The target is a bacterial protein containing a polymerase nucleotidyl transferase domain, and the sequence used may cover only part of it. The site lies on a helical surface and its neighbouring loops, where hydrophobic side chains sit among charged ones. The binder is a nanobody of 118 residues, numbered sequentially rather than by an antibody scheme. All structures and binding effects described here were predicted by computation, and none was measured.

Target sequence: MPRLEKREEILEKLGELKPLLKQEYGVVKLGLFGSVAWGDNTEDSDVDILIEVQRPKFTLFDFVGLKQFLEEKLNCKVDLVMERAIKPRLRKSIFSEVIYV

Starting nanobody: QVQLQESGGGLVQPGGSLRLSCIASGRTSRINAMGWFRQVPGKERTFVSGIYLDDGSAYYVNSVKGRFTISRDRAKNTVYLQMNSLKPEDTAVYYCAAEDPELWQFYWGQGTQVTVSS

Co-folded model of the target and the binder:
């Protein structure tokens, strides 16, 4: 049986954070994928988060800072993925399962 | 190739201050941002603060806001981390980092130990 309680908790928190992430980091798309999205997670599972950013100066420091901010707010480990950085062979799989907020 | 050399670590009492320095050399025209990470034994290296070199825009993790200040001296290819009101929780090895925006990678310094203990 899929475990959907964590999925819904994470989606709610991401929805609440999205305006701040747009304002401070330029995030225009924010989605959940991976084991938490499909309910096949454990308590120790990383939360896989997909972002698309539209901002002229988005550095690797911004990326790492955003990852740490999300980990703090969600109280769990986050695997943060930029849409542009998805390996081509993985794009179809990820986009078919992603849940945007 | 960019080389980073840190200095300024040491032992201080709680409430004390330290100033870390990081000098960049080599092909420094490629880097657009520098910053600091820290690592406690047995844990992952975590971000502390970063600065854009062109305009001096800086940002910090919440746990250090108001206590730490990052700054740069463009003429010397150096960034500084002024650490005030130090707490035992700030004890870590502090690493300087510089972003290579083309490779989407950090260059790293060797690390400098900061120990906050009575």
């Amino acid at each position: 049986m899929p475990r959907l309680e964590k999925r819904e908790e994470i989606l709610e928190k991401l929805g609440e954070l999205k305006p701040l992430l747009k304002q401070e980091y330029g995030v225009v798309k924010l989605g959940l994928f991976g084991s938490v999205a499909w309910g096949d997670n454990t308590e120790d599972s990383d939360v896989d988060i997909l972002i698309e950013v539209q901002r002229p100066k988005f550095t690797l420091f911004d990326f790492v800072g955003l990852k740490q901010f999300l980990e703090e707010k969600l109280n769990c480990k986050v695997d943060l993925v930029m849409e542009r950085a998805i390996k081509p062979r993985l794009r179809k799989s990820i986009f078919s399962e992603v849940i945007y907020v | 190739q960019v080389q980073l050399q840190e200095s300024g670590g040491g032992l201080v009492q709680p409430g004390g201050s330290l100033r870390l320095s990081c000098i960049a050399s080599g092909r420094t025209s490629r880097i657009n941002a520098m910053g600091w990470f820290r690592q406690v034994p047995g844990k992952e290296r975590t971000f502390v603060s970063g600065i854009y070199l062109d305009d001096g825009s800086a940002y910090y993790v919440n746990s250090v806001k108001g206590r730490f200040t990052i700054s740069r001296d463009r003429a010397k290819n150096t960034v500084y981390l002024q650490m005030n009101s130090l707490k035992p929780e700030d004890t870590a090895v502090y690493y300087c980092a510089a972003e290579d925006p083309e490779l989407w990678q950090f260059y790293w310094g060797q690390g400098t130990q900061v120990t906050v203990s009575s």

Each mutant was built on and compared with the baseline, the best design up to that point. Changes always refer to the nanobody.

G35A added a methyl group in CDR1, where the glycine had only grazed target F61. Predicted engagement with the target was preserved, and the baseline was kept. The alanine rested against F61, while nanobody Y52 gained a hydrogen bond to target D62 and nanobody Y59 stopped packing there. A methyl group apparently fitted without net benefit.

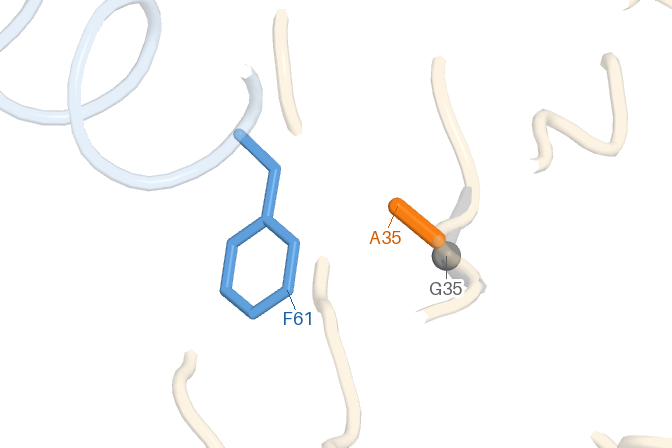
G35A beside target F61, with the old side chain in gray, the new one in orange and target residues in blue. Each close-up shows one of several predicted models, with close polar atoms joined by dashes; the text goes by what most predictions agree on, which may be fewer bonds.

Y52F removed the hydroxyl from a CDR2 tyrosine that lay against target K57 and T59. Predicted affinity went down. The phenylalanine kept K57 but lost T59, and nanobody Y59 traded its packing on target D62 for contact with target Y25. A polar tip may suit this position, which faces polar target residues.

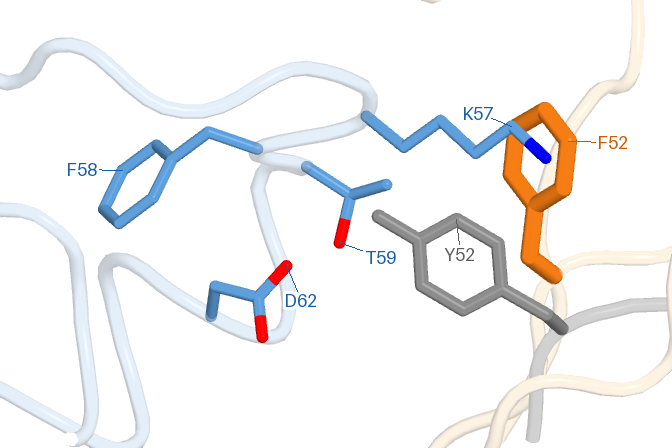
Y52F with target K57, F58, T59 and D62.

Y59K replaced a CDR2 tyrosine that hydrogen-bonded to target T59 and contacted F61 and D62. Once it was introduced, the modelled interaction strengthened, and this mutant became the baseline. The lysine hydrogen-bonded to the backbone of target E24 and lay along Y25 and D62. Its reach and positive charge probably suited this partly acidic patch well enough to offset repulsion from target R55 nearby.

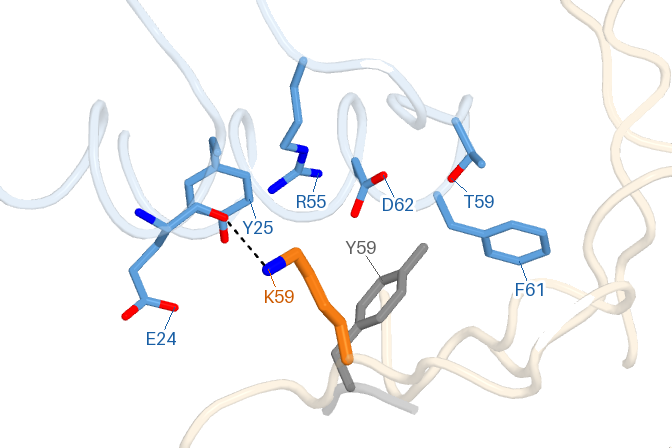
Y59K with target E24, Y25, R55, T59, F61 and D62.

G35N, Y52I and F106E were made together, altering the glycine near target F61, the tyrosine on target K57 and T59, and a CDR3 phenylalanine that covered target L60, F61 and V64. Relative to the baseline, the predicted interaction was much weaker. No reliable bound structure emerged. Placing a carboxylate against hydrophobic side chains is a plausible cause, although the changes were not separated.

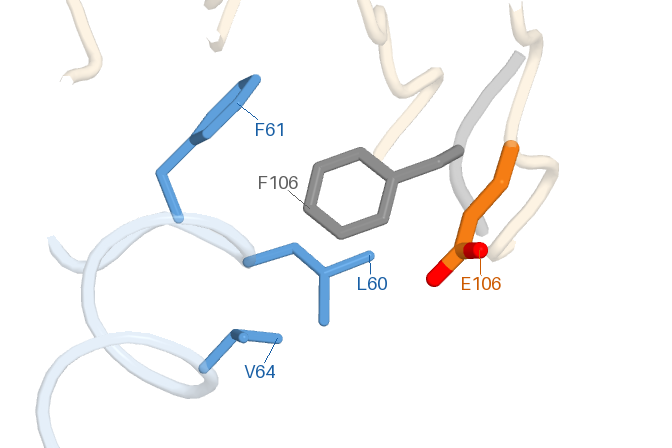
F106E with target L60, F61 and V64, the mutant laid onto the earlier design's pose.

G35I, Y52F and A97V combined the hydroxyl removal near target K57 and T59 with branched side chains at two small residues, G35 near target F61 and CDR3 A97 against it. The mutant's computed hold on the target was far weaker, and its placement was uncertain. Y52F alone had cost less in the starting design, so crowding around F61 may have added to the loss.

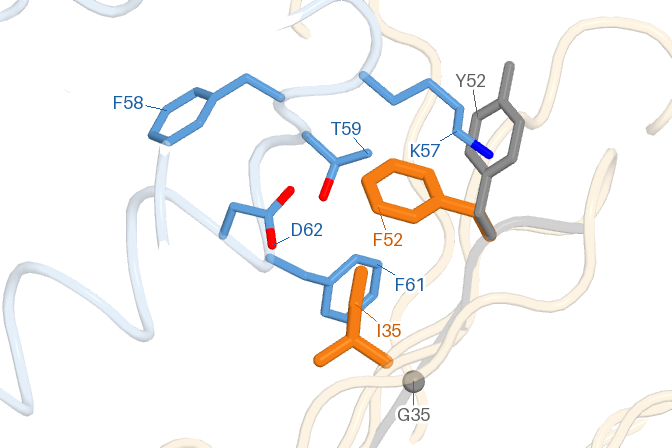
Y52F and G35I with target K57, F58, T59, F61 and D62, the mutant laid onto the earlier design's pose.

F106Y added a hydroxyl to the ring covering target L60, F61 and V64. Predicted affinity sank far below the baseline. The tyrosine retained these contacts and gained a hydrogen bond to the L60 backbone, while nanobody K59 left target Y25. The contacts do not explain so large a loss, though burying a hydroxyl in a hydrophobic patch may be costly.

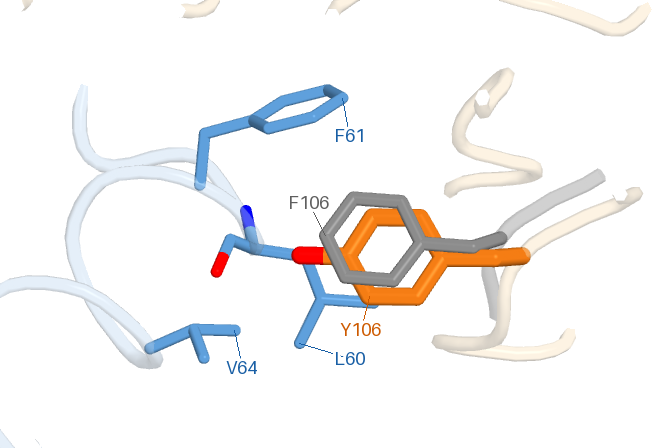
F106Y with target L60, F61 and V64.

K59R, A98D and F106I altered the lysine reaching target E24, Y25 and D62, a CDR3 alanine marginally near target F61, and the ring on target L60, F61 and V64. Predicted engagement was impaired. The arginine formed a salt bridge with D62 but lost E24 and Y25, and remained near target R55. The aspartate made little contact, the isoleucine missed V64, and framework R45 gained a backbone hydrogen bond to target Q68. The lost contacts may have outweighed the new ones, but no single change could be blamed.

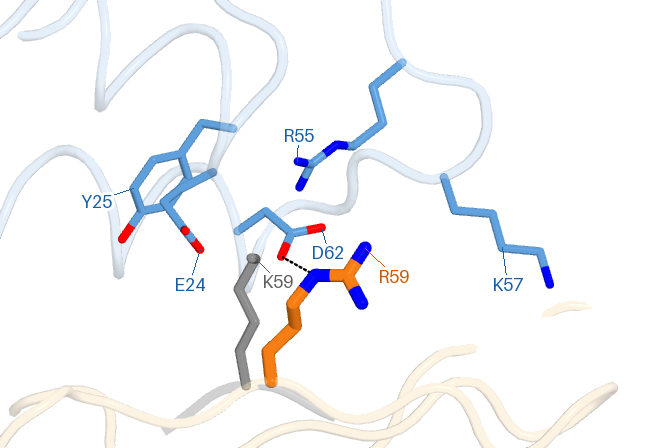
K59R with target E24, Y25, R55, K57 and D62.

Q105K replaced a CDR3 glutamine that only brushed target L60. Predicted affinity stayed about the same, and the change was not retained. The lysine was equally peripheral, which probably left its charge with little influence.

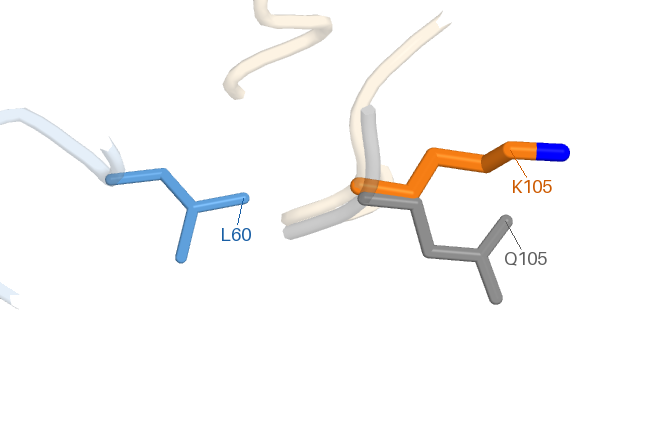
Q105K beside target L60.

A97I enlarged the alanine that sat against target F61. With this change, the modelled interaction weakened sharply. The isoleucine made no consistent target contact, framework F37 and CDR3 E99 both lost F61, and nanobody K59 lost target Y25. Nanobody Y52 gained contacts with target T59, F61 and D62. The added bulk probably displaced F61 from its pocket on the nanobody.

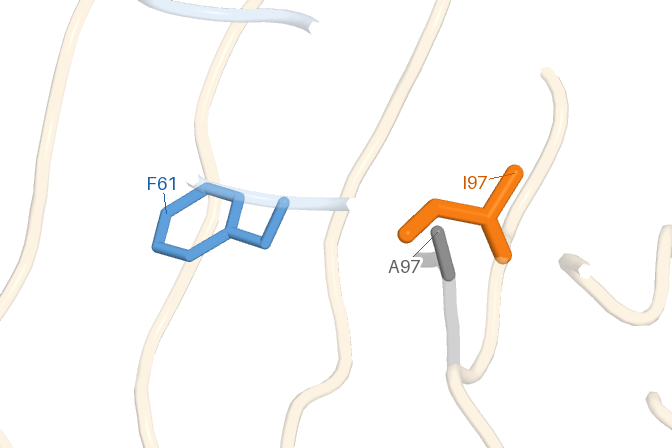
A97I beside target F61.

F106L put an aliphatic side chain in place of the ring on target L60, F61 and V64. The predicted interaction was weaker than the baseline's. Like the earlier isoleucine, leucine contacted L60 and F61 but not V64, and nanobody E99 lost its packing against F61. Hydrophobicity alone seemed insufficient without the ring's breadth.

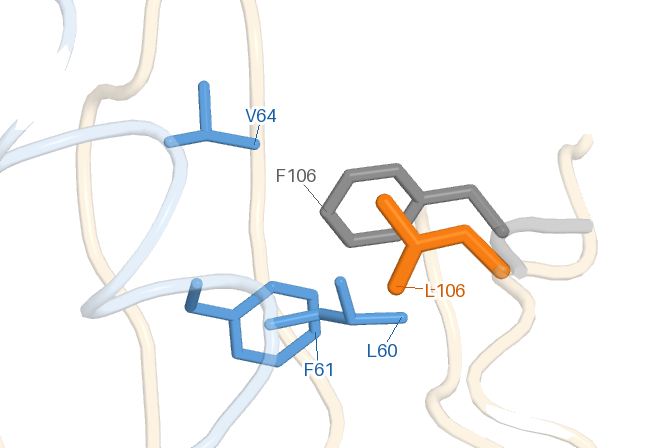
F106L with target L60, F61 and V64.

W104F shortened a CDR3 tryptophan that lay across target T59, L60 and F63. In this mutant, the computed hold on the target was weaker. The phenylalanine made only slight contact with L60, suggesting that the larger indole was needed to span this surface.

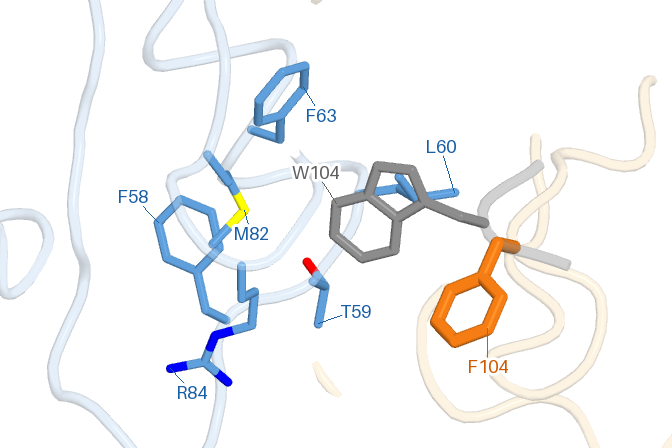
W104F with target F58, T59, L60, F63, M82 and R84.

A33M lengthened a CDR1 alanine in contact with target T59 and F61. Predicted affinity fell below the baseline. The methionine touched the same residues, so the contacts offer no explanation, although a tight fit is possible.

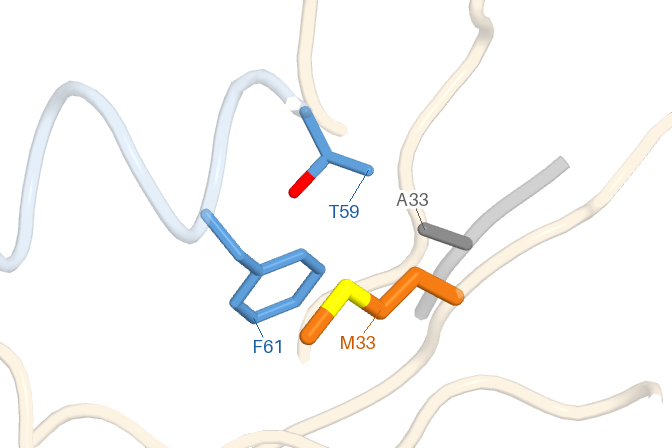
A33M with target T59 and F61.

G35L, G50A and Y52I enlarged the CDR1 and CDR2 glycines at the edge of target F61 and replaced the tyrosine on target K57 and T59. Predicted engagement was severely impaired, and no dependable binding mode was found. Crowding near F61 and loss of the polar group at position 52 could each have contributed.

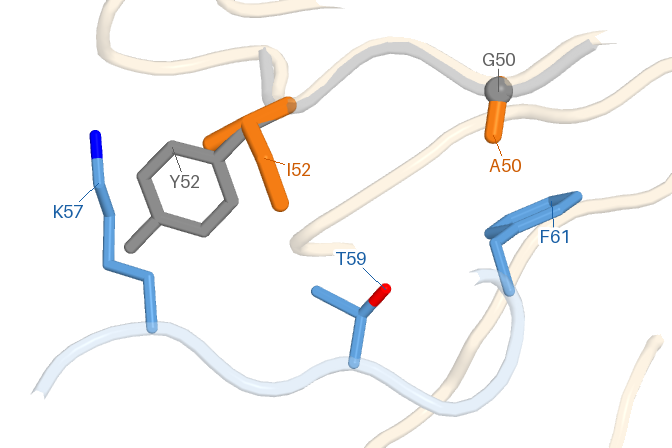
Y52I and G50A with target K57, T59 and F61, the mutant laid onto the earlier design's pose.

E99M replaced a CDR3 glutamate that contacted target T59, L60 and F61 and hydrogen-bonded to the L60 backbone. Predicted affinity dropped steeply. The complex could not be modelled with confidence, leaving the cause unclear. Methionine may have been a poor fit, bringing similar bulk close to the target backbone without a polar group to pair with it.

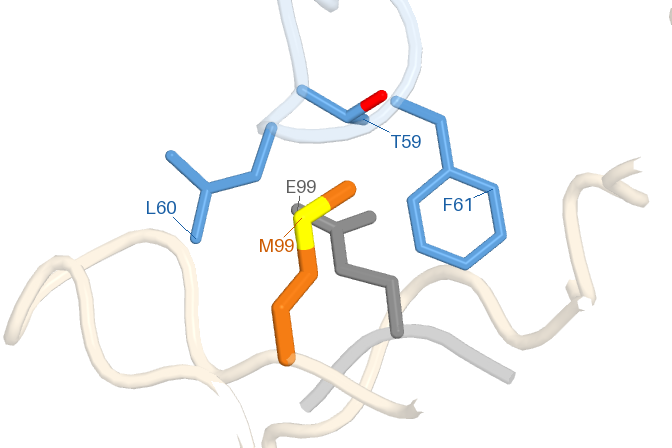
E99M with target T59, L60 and F61.

G35Y, D55S and A97F placed aromatic rings at two small residues facing target F61 and removed a CDR2 aspartate that formed a salt bridge with target K57. Once they were introduced, the modelled interaction weakened greatly, with no well-defined complex. The rings may have filled the space F61 needed, but the loss of the aspartate was not tested separately.

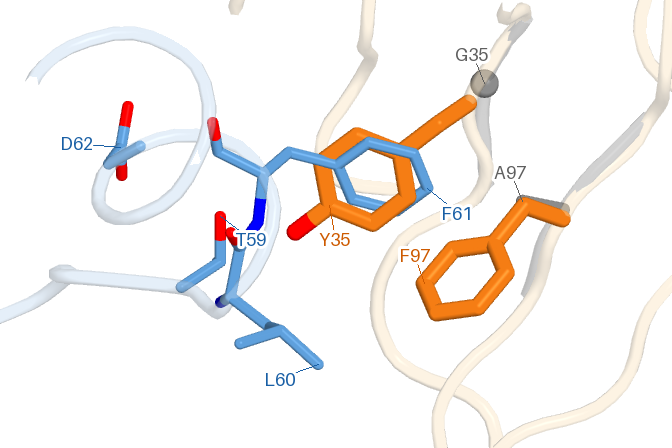
G35Y and A97F with target T59, L60, F61 and D62, the mutant laid onto the earlier design's pose.

Y52K, S57E and E99A replaced the tyrosine on target K57 and T59, a CDR2 serine grazing target K57, and the glutamate on target T59, L60 and F61. The predicted interaction was stronger, and this mutant became the baseline. The lysine formed a salt bridge with target D62, hydrogen-bonded to the backbone of target K57 and kept contact with T59. Nanobody D54 took over the salt bridge to K57 from nanobody D55, while the new glutamate only skirted target R55. The alanine still contacted F61, so the old hydrogen bond to L60 was dispensable in this setting. Better charge pairing and less bulk beside F61 may both have helped, but no change was isolated.

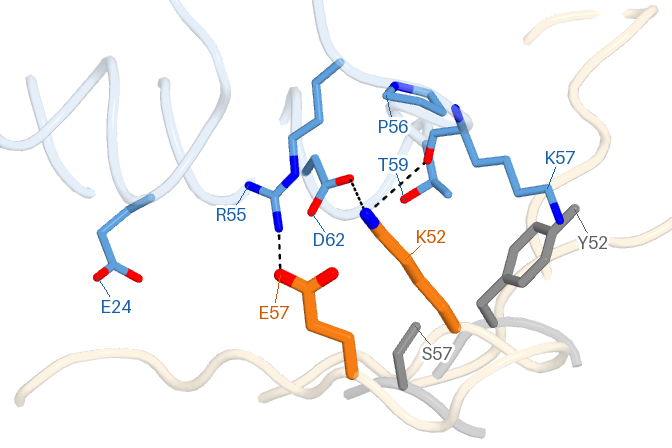
Y52K and S57E with target E24, R55, P56, K57, T59 and D62.

This design, carrying Y52K, S57E, Y59K and E99A, was the best overall. It was predicted to bind far better than the starting nanobody, although its modelled interface had only moderate confidence.

Final nanobody: QVQLQESGGGLVQPGGSLRLSCIASGRTSRINAMGWFRQVPGKERTFVSGIKLDDGEAKYVNSVKGRFTISRDRAKNTVYLQMNSLKPEDTAVYYCAAADPELWQFYWGQGTQVTVSS

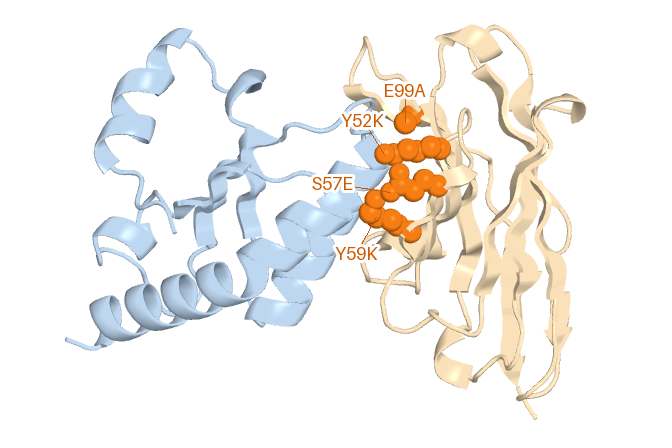
The whole final complex, with the target in pale blue, the nanobody in pale orange and side chains that differ from the start as orange spheres.

The predictions favored a binder that enclosed target F61 without crowding it. Small residues lined that pocket at nanobody positions 33, 35, 97 and, in the final design, 99, beside the framework rings F37 and F47. Target L60, F63, V64 and M82 were best covered by broad aromatic side chains, with tryptophan at nanobody position 104 and phenylalanine at 106. At the polar rim, the favored arrangement had lysines at nanobody positions 52 and 59 pairing with target D62 and reaching the target backbone, and an aspartate at 54 facing target K57. The predictions argued against large side chains around F61, methionine at 99, a smaller or more polar residue at 106, a smaller ring at 104 and a purely hydrophobic residue at 52.